Target, an ASCH domain-containing protein from Nonomuraea cavernae: MELGTPGEMRRELTDLTLSGAKQATAGLLELDYHAENEALEHIGERLAVVDDSGARVAVVEVVGIRLVPFAGVPWEFALAEGEGYRSIEHWREVHRRFWAAEGCQIDDSSTVVCLWYRLVSL

Starting design, a 69-residue minibinder: RKPKRPATLESILEFLESILRQAESDYERIEEAAEDDDDDDFTEEDLESQLESMKADLRFLREQIEALQ

The site comprised a target helix bearing Leu29, Glu30, Tyr33, His34 and Ala35, a loop from Ala39 to Ile43, and strands carrying Glu61 through Pro69, Thr111 and Arg118. The binder faced it with an N-terminal loop, two helices and the loop joining them. All structures and binding outcomes described here were computed, not measured.

## Mutant 1

Phe42→Arg, Leu47→Glu and Ser53→Met were combined. In the connecting loop, Phe42 had rested against target Ile43, Gly44, Glu61 and Val63; in helix 2, Leu47 had grazed target Ile43 and Ser53 had met Arg66. The modelled interface deteriorated. Met53 still reached target Arg66, but neither new charged residue found a steady partner, and the binder shifted. Losing the aromatic packing was a plausible, unisolated cause.

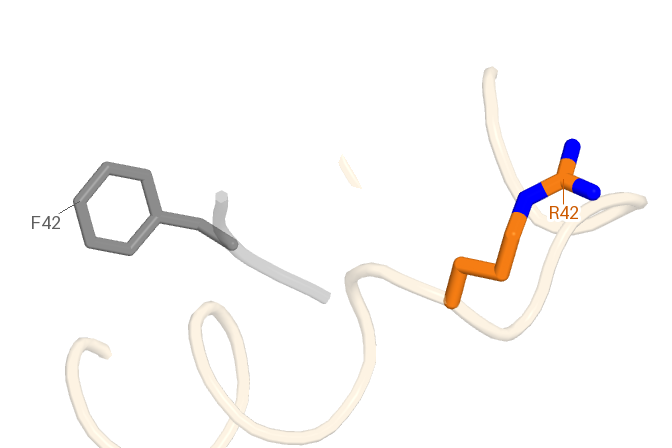
Phe42→Arg, with the old binder laid onto the new pose, the old side chain gray and the new orange; target residues, blue in other close-ups, were too distant to draw. The close-ups each come from a single predicted structure, whose polar contacts are dashed; the text goes by what most predictions agree on, which may be fewer bonds.

## Mutant 2

Ala7→Phe in the N-terminal loop and Ile12→Arg in helix 1 replaced residues that had brushed target Glu30 and His34, while Ser53→Gly removed a side chain beside target Arg66. The modelled interface improved, and this became the parent sequence. Phe7 lay against target His34 and Ala35, Arg12 formed a salt bridge with target Glu30, and the Gly53 backbone hydrogen-bonded to target Arg66. In a shifted pose, binder Gln22 and Arg29 bonded to the target loop's backbone, while binder Tyr27 lost its contacts there. Fuller coverage of the target helix may have contributed.

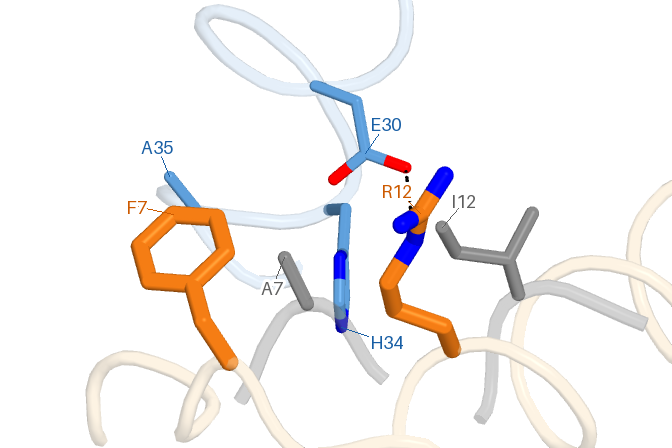
Ala7→Phe and Ile12→Arg with target Glu30, His34 and Ala35.

## Mutant 3

Asp57→Ala altered a helix 2 residue that had formed a salt bridge with target Arg66 and a hydrogen bond to the Leu67 backbone. The modelled interface deteriorated sharply, and the binder could not be placed reliably. A methyl group can make neither interaction, suggesting that polar contacts anchored this helix to the strand.

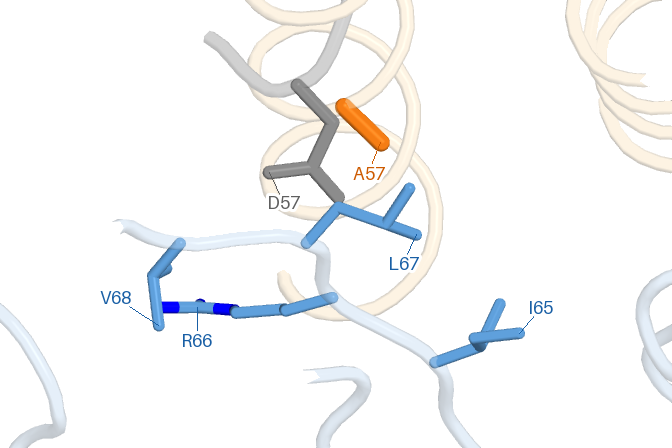
Asp57→Ala with target Ile65, Arg66, Leu67 and Val68.

## Mutant 4

This mutant carried Arg5→Leu, Phe7→His and Leu61→Lys. Phe7 had covered target His34 and Ala35, whereas Arg5 and Leu61 had only skimmed target Ala35 and Leu67, respectively. A large deterioration of the modelled interface followed, leaving no dependable pose. A more polar ring at 7 or a charge beside target Leu67 could have been responsible.

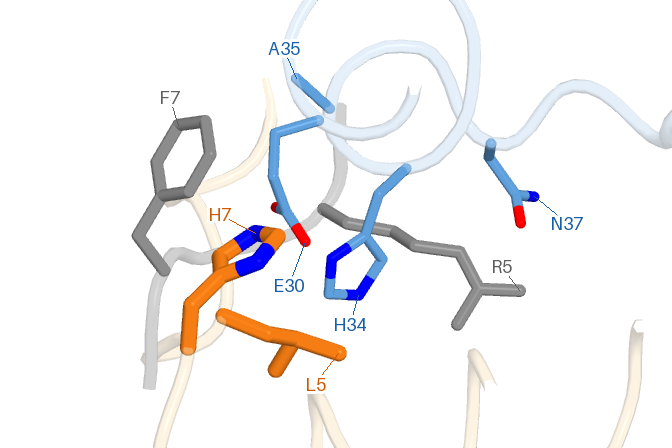
Phe7→His and Arg5→Leu with target Glu30, His34, Ala35 and Asn37.

## Mutant 5

Phe15→Thr replaced a helix 1 ring nestled against target Leu29, Tyr33 and His34. The modelled interface deteriorated severely. No trustworthy placement emerged, probably because the short, polar threonine could not cover this largely hydrophobic and aromatic patch.

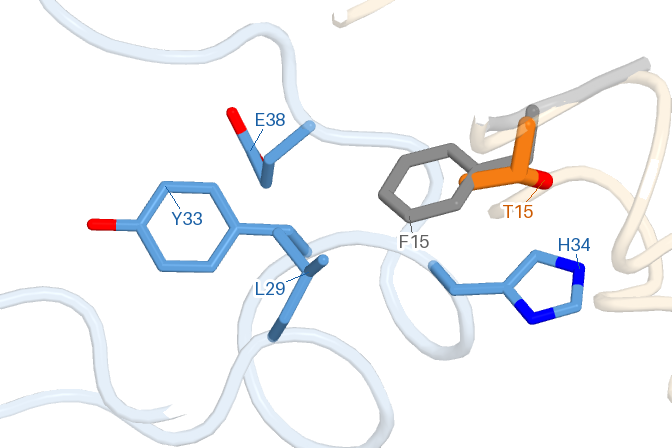
Phe15→Thr laid onto the parent pose, with target Leu29, Tyr33, His34 and Glu38.

## Mutant 6

Lys2→Asn, Phe15→Gln and Leu16→Ile were made together. Lys2 had lacked a steady partner, Phe15 had occupied the same helical patch, and Leu16 had grazed target Leu29. Again the modelled interface deteriorated greatly, with the pose uncertain. Given the threonine result, loss of the ring was probably explanation enough.

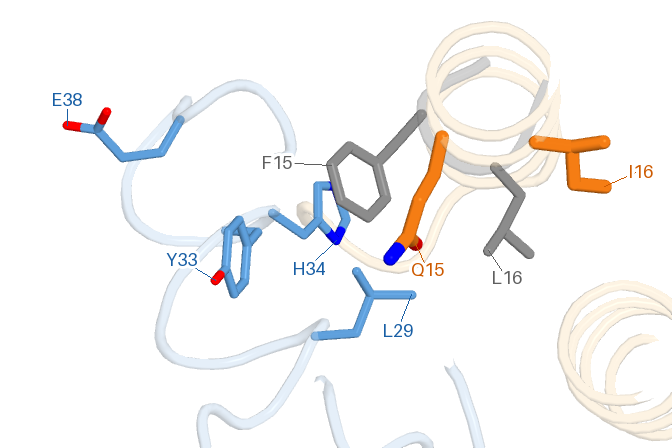
Phe15→Gln and Leu16→Ile laid onto the parent pose, with target Leu29, Tyr33, His34 and Glu38.

## Mutant 7

Ile19→Gln and Arg29→Gln changed helix 1, where Ile19 had touched target Leu40 and Arg29 had hydrogen-bonded to the target Ile43 backbone. The pair caused the modelled interface to deteriorate steeply, and no reliable complex resulted. An amide against leucine, or a shorter donor at 29, may have loosened the hold on the target loop.

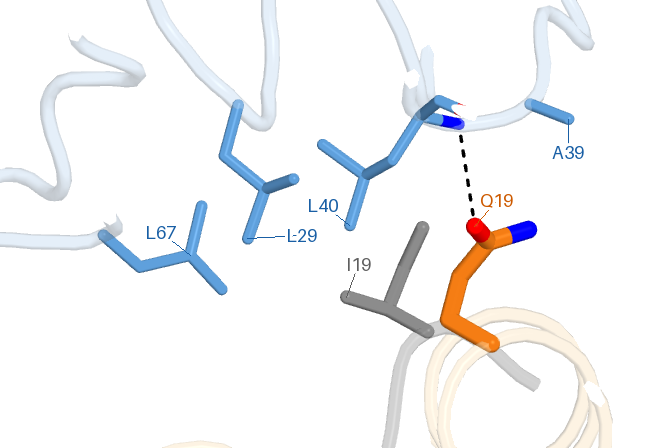
Ile19→Gln with target Leu29, Ala39, Leu40 and Leu67.

## Mutant 8

Gln50→Asn shortened a helix 2 residue that had contacted target Ile43 and hydrogen-bonded to the Val63 backbone. The modelled interface improved, and the mutation was kept. Asn50 preserved both interactions, with small gains and losses elsewhere. A shorter amide may be easier to hold in place, but the contacts did not clearly explain the result.

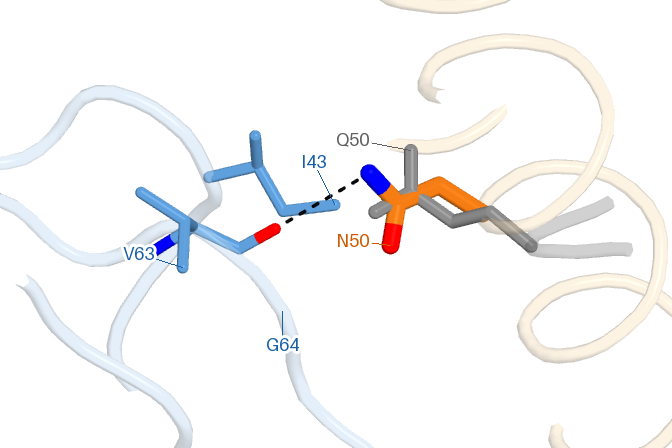
Gln50→Asn with target Ile43, Val63 and Gly64.

## Mutant 9

Phe7→Trp enlarged a ring that now lay against target Glu30, His34 and Ala35. Relative to the parent sequence, the modelled interface deteriorated. Trp7 retained only the His34 contact, so the indole apparently fitted this surface less well.

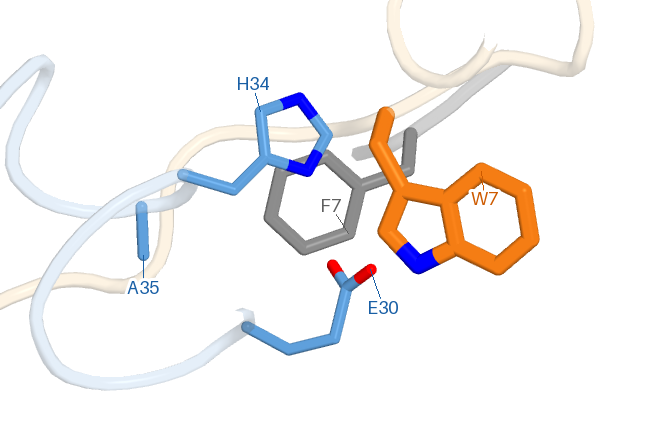
Phe7→Trp with target Glu30, His34 and Ala35.

## Mutant 10

Arg5→Thr accompanied Phe60→Trp. Arg5 had made no lasting contact, while Phe60 in helix 2 had spanned target Leu67, Pro69 and Thr111. The modelled interface deteriorated markedly. Trp60 reached only target Pro69, and the binder moved, losing the hydrogen bonds from its Gln22 and Arg29 to the target loop. The bulkier ring was the likelier cause.

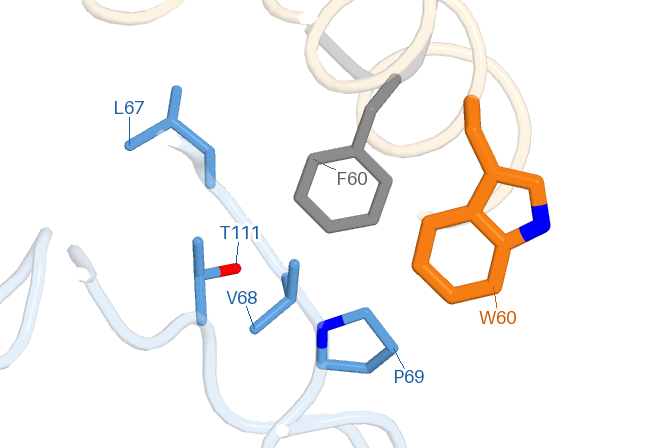
Phe60→Trp with target Leu67, Val68, Pro69 and Thr111.

## Mutant 11

Asp57→Arg reversed the charge of the residue paired with target Arg66 and the Leu67 backbone. Deterioration of the modelled interface was severe, with no credible pose. Arginine presumably repelled target Arg66 and could not replace aspartate as a short hydrogen-bond acceptor.

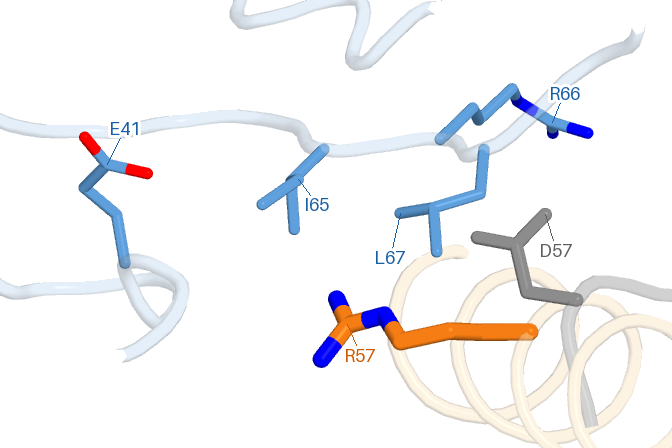
Asp57→Arg with target Glu41, Ile65, Arg66 and Leu67.

## Mutant 12

Phe7→Arg and Arg29→Ala replaced the ring on target Glu30, His34 and Ala35 and the donor to the target Ile43 backbone. The modelled interface deteriorated substantially. Arg7 touched target His34 and formed a salt bridge with Glu30, but binder Arg12 lost its own bridge there, and Ala29 made no steady contact. One ion pair thus seemed merely to replace another, while packing and a hydrogen bond were lost.

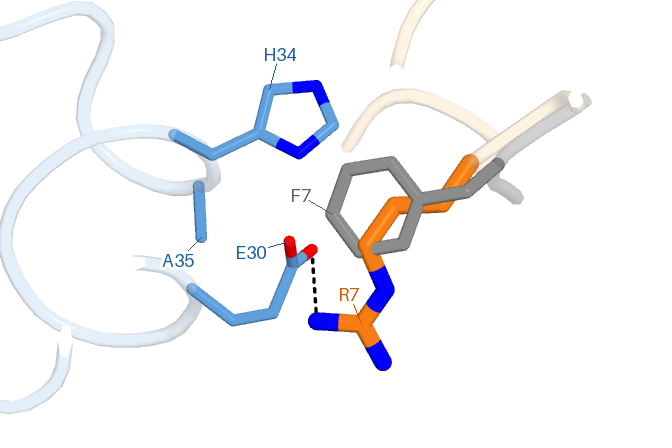
Phe7→Arg with target Glu30, His34 and Ala35.

## Mutant 13

Ser11→Glu replaced a helix 1 residue hydrogen-bonded to target His34. With this mutation the modelled interface improved, giving a new parent sequence. Glu11 only brushed that histidine, and binder Arg12 lost its salt bridge. Farther away, target Ile43 gained a backbone hydrogen bond from binder Asp26 and packing from binder Met54. The local contacts did not explain the benefit, which may have been indirect.

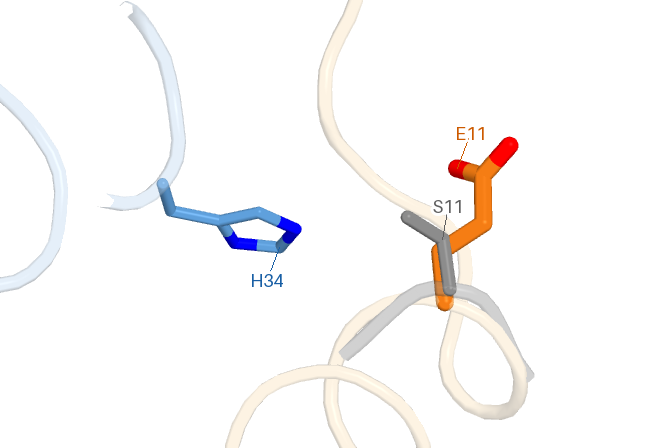
Ser11→Glu with target His34.

## Mutant 14

Ser25→Ala, Asp26→Ser and Phe60→Leu were combined. Ser25 had no steady partner, Asp26 had engaged target His42 and the Ile43 backbone, and Phe60 had covered target Leu67, Pro69 and Thr111. The modelled interface deteriorated sharply. In a shifted pose, Ser26 kept only target His42 and Leu60 only target Pro69. As with tryptophan, reduced packing at 60 was a likely contributor, though it was not isolated.

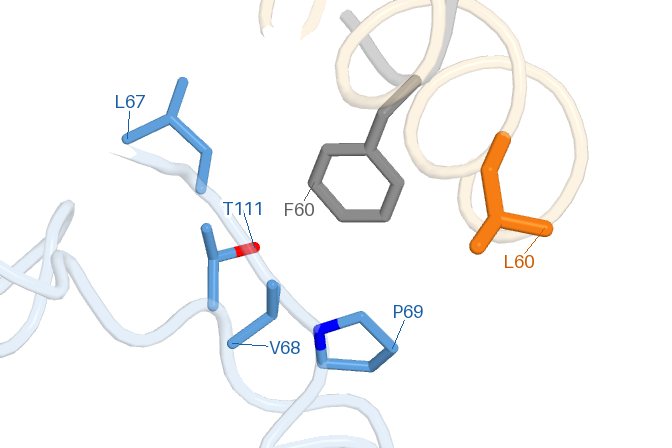
Phe60→Leu with target Leu67, Val68, Pro69 and Thr111.

## Mutant 15

Asp46→Glu and Asp57→Asn both lay in helix 2. Asp46 had made no persistent contact; Asp57 had held target Arg66 and the Leu67 backbone. The modelled interface improved, and both mutations were carried forward. The longer Glu46 formed a salt bridge with target Arg118. Asn57 gave up its ion pair but hydrogen-bonded to target Arg66 and the backbones of Ile65 and Leu67. An amide both donates and accepts hydrogen bonds, which probably suited this strand, although either mutation could have supplied the gain.

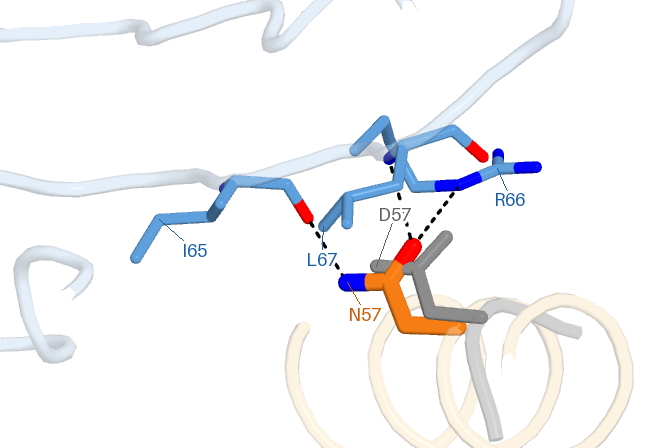
Asp57→Asn with target Ile65, Arg66 and Leu67.

## Mutant 16

Phe7→Met, Asp26→Leu and Phe60→Met altered residues that had contacted, respectively, the target helix, target His42, and target Leu67, Val68, Pro69 and Thr111. Together they made the modelled interface deteriorate greatly, leaving the binder's position unresolved. Flexible methionines may have substituted poorly for flat rings, but a role for Leu26 could not be excluded.

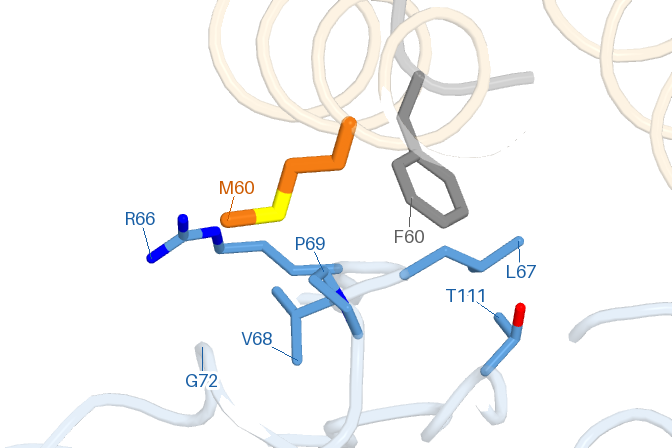
Phe60→Met with target Arg66, Leu67, Val68, Pro69 and Thr111.

## Mutant 17

Asp26→Ser was paired with Ala56→Glu. Asp26 had rested against target His42, and Ala56 in helix 2 had grazed target Arg66. The modelled interface was essentially unchanged, and the parent sequence was retained. Glu56 formed a salt bridge with target Arg66, but Ser26 scarcely reached the histidine and binder Glu46 lost its bridge to target Arg118. Gains and losses apparently cancelled.

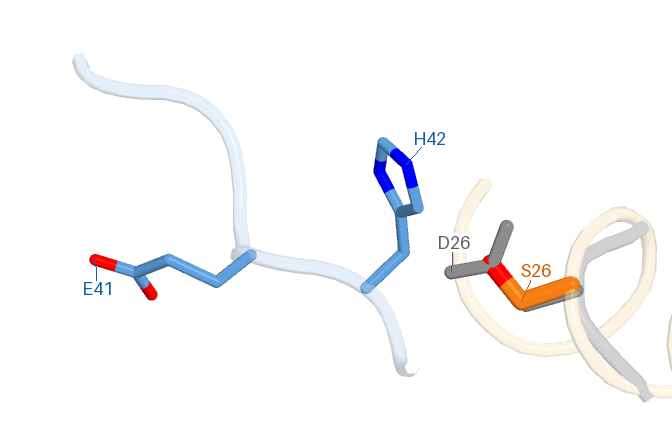
Asp26→Ser with target Glu41 and His42.

## Final design and target preferences

The best design was mutant 15: RKPKRPFTLEERLEFLESILRQAESDYERIEEAAEDDDDDDFTEEELESNLEGMKANLRFLREQIEALQ

It carried Ala7→Phe, Ser11→Glu, Ile12→Arg, Asp46→Glu, Gln50→Asn, Ser53→Gly and Asp57→Asn. Its modelled interface was greatly improved over the starting one and was predicted with confidence.

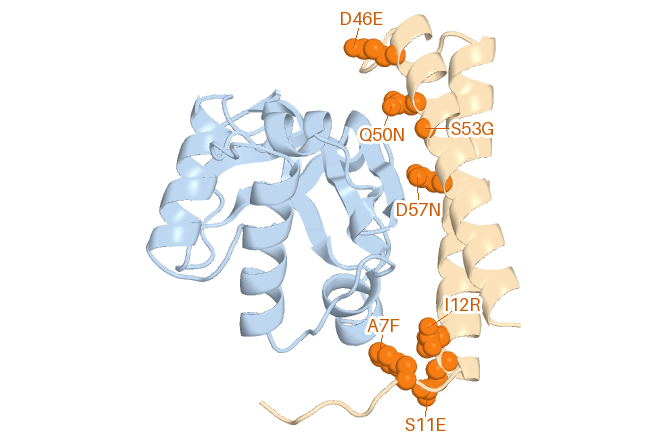
The final complex, with the target pale blue, the binder pale orange and side chains differing from the start as orange spheres.

The predictions favored phenylalanine at binder positions 7 and 15, against the target helix around His34, and at 60, over target Leu67, Pro69 and Thr111. Single mutations supported the first two; position 60 was only changed alongside others. Combined mutations likewise pointed to keeping binder Phe42 against target Ile43 and Val63, hydrophobic Ile19 against target Leu40, and Arg29 as a long donor to the target Ile43 backbone.

Along the target strand, the predictions favored short hydrogen-bonding side chains: asparagine at binder position 50, and asparagine or aspartate at 57, where bonding to the backbone appeared to matter more than negative charge. Glutamate was favored at 11, for unclear reasons, and possibly at 46, facing target Arg118.

They disfavored polar replacements at binder position 15, alanine or arginine at 57, tryptophan at 7 and, less certainly, tryptophan, leucine or methionine at 60. New salt bridges brought no predicted benefit in mutants that lost an existing bridge and packing along with it.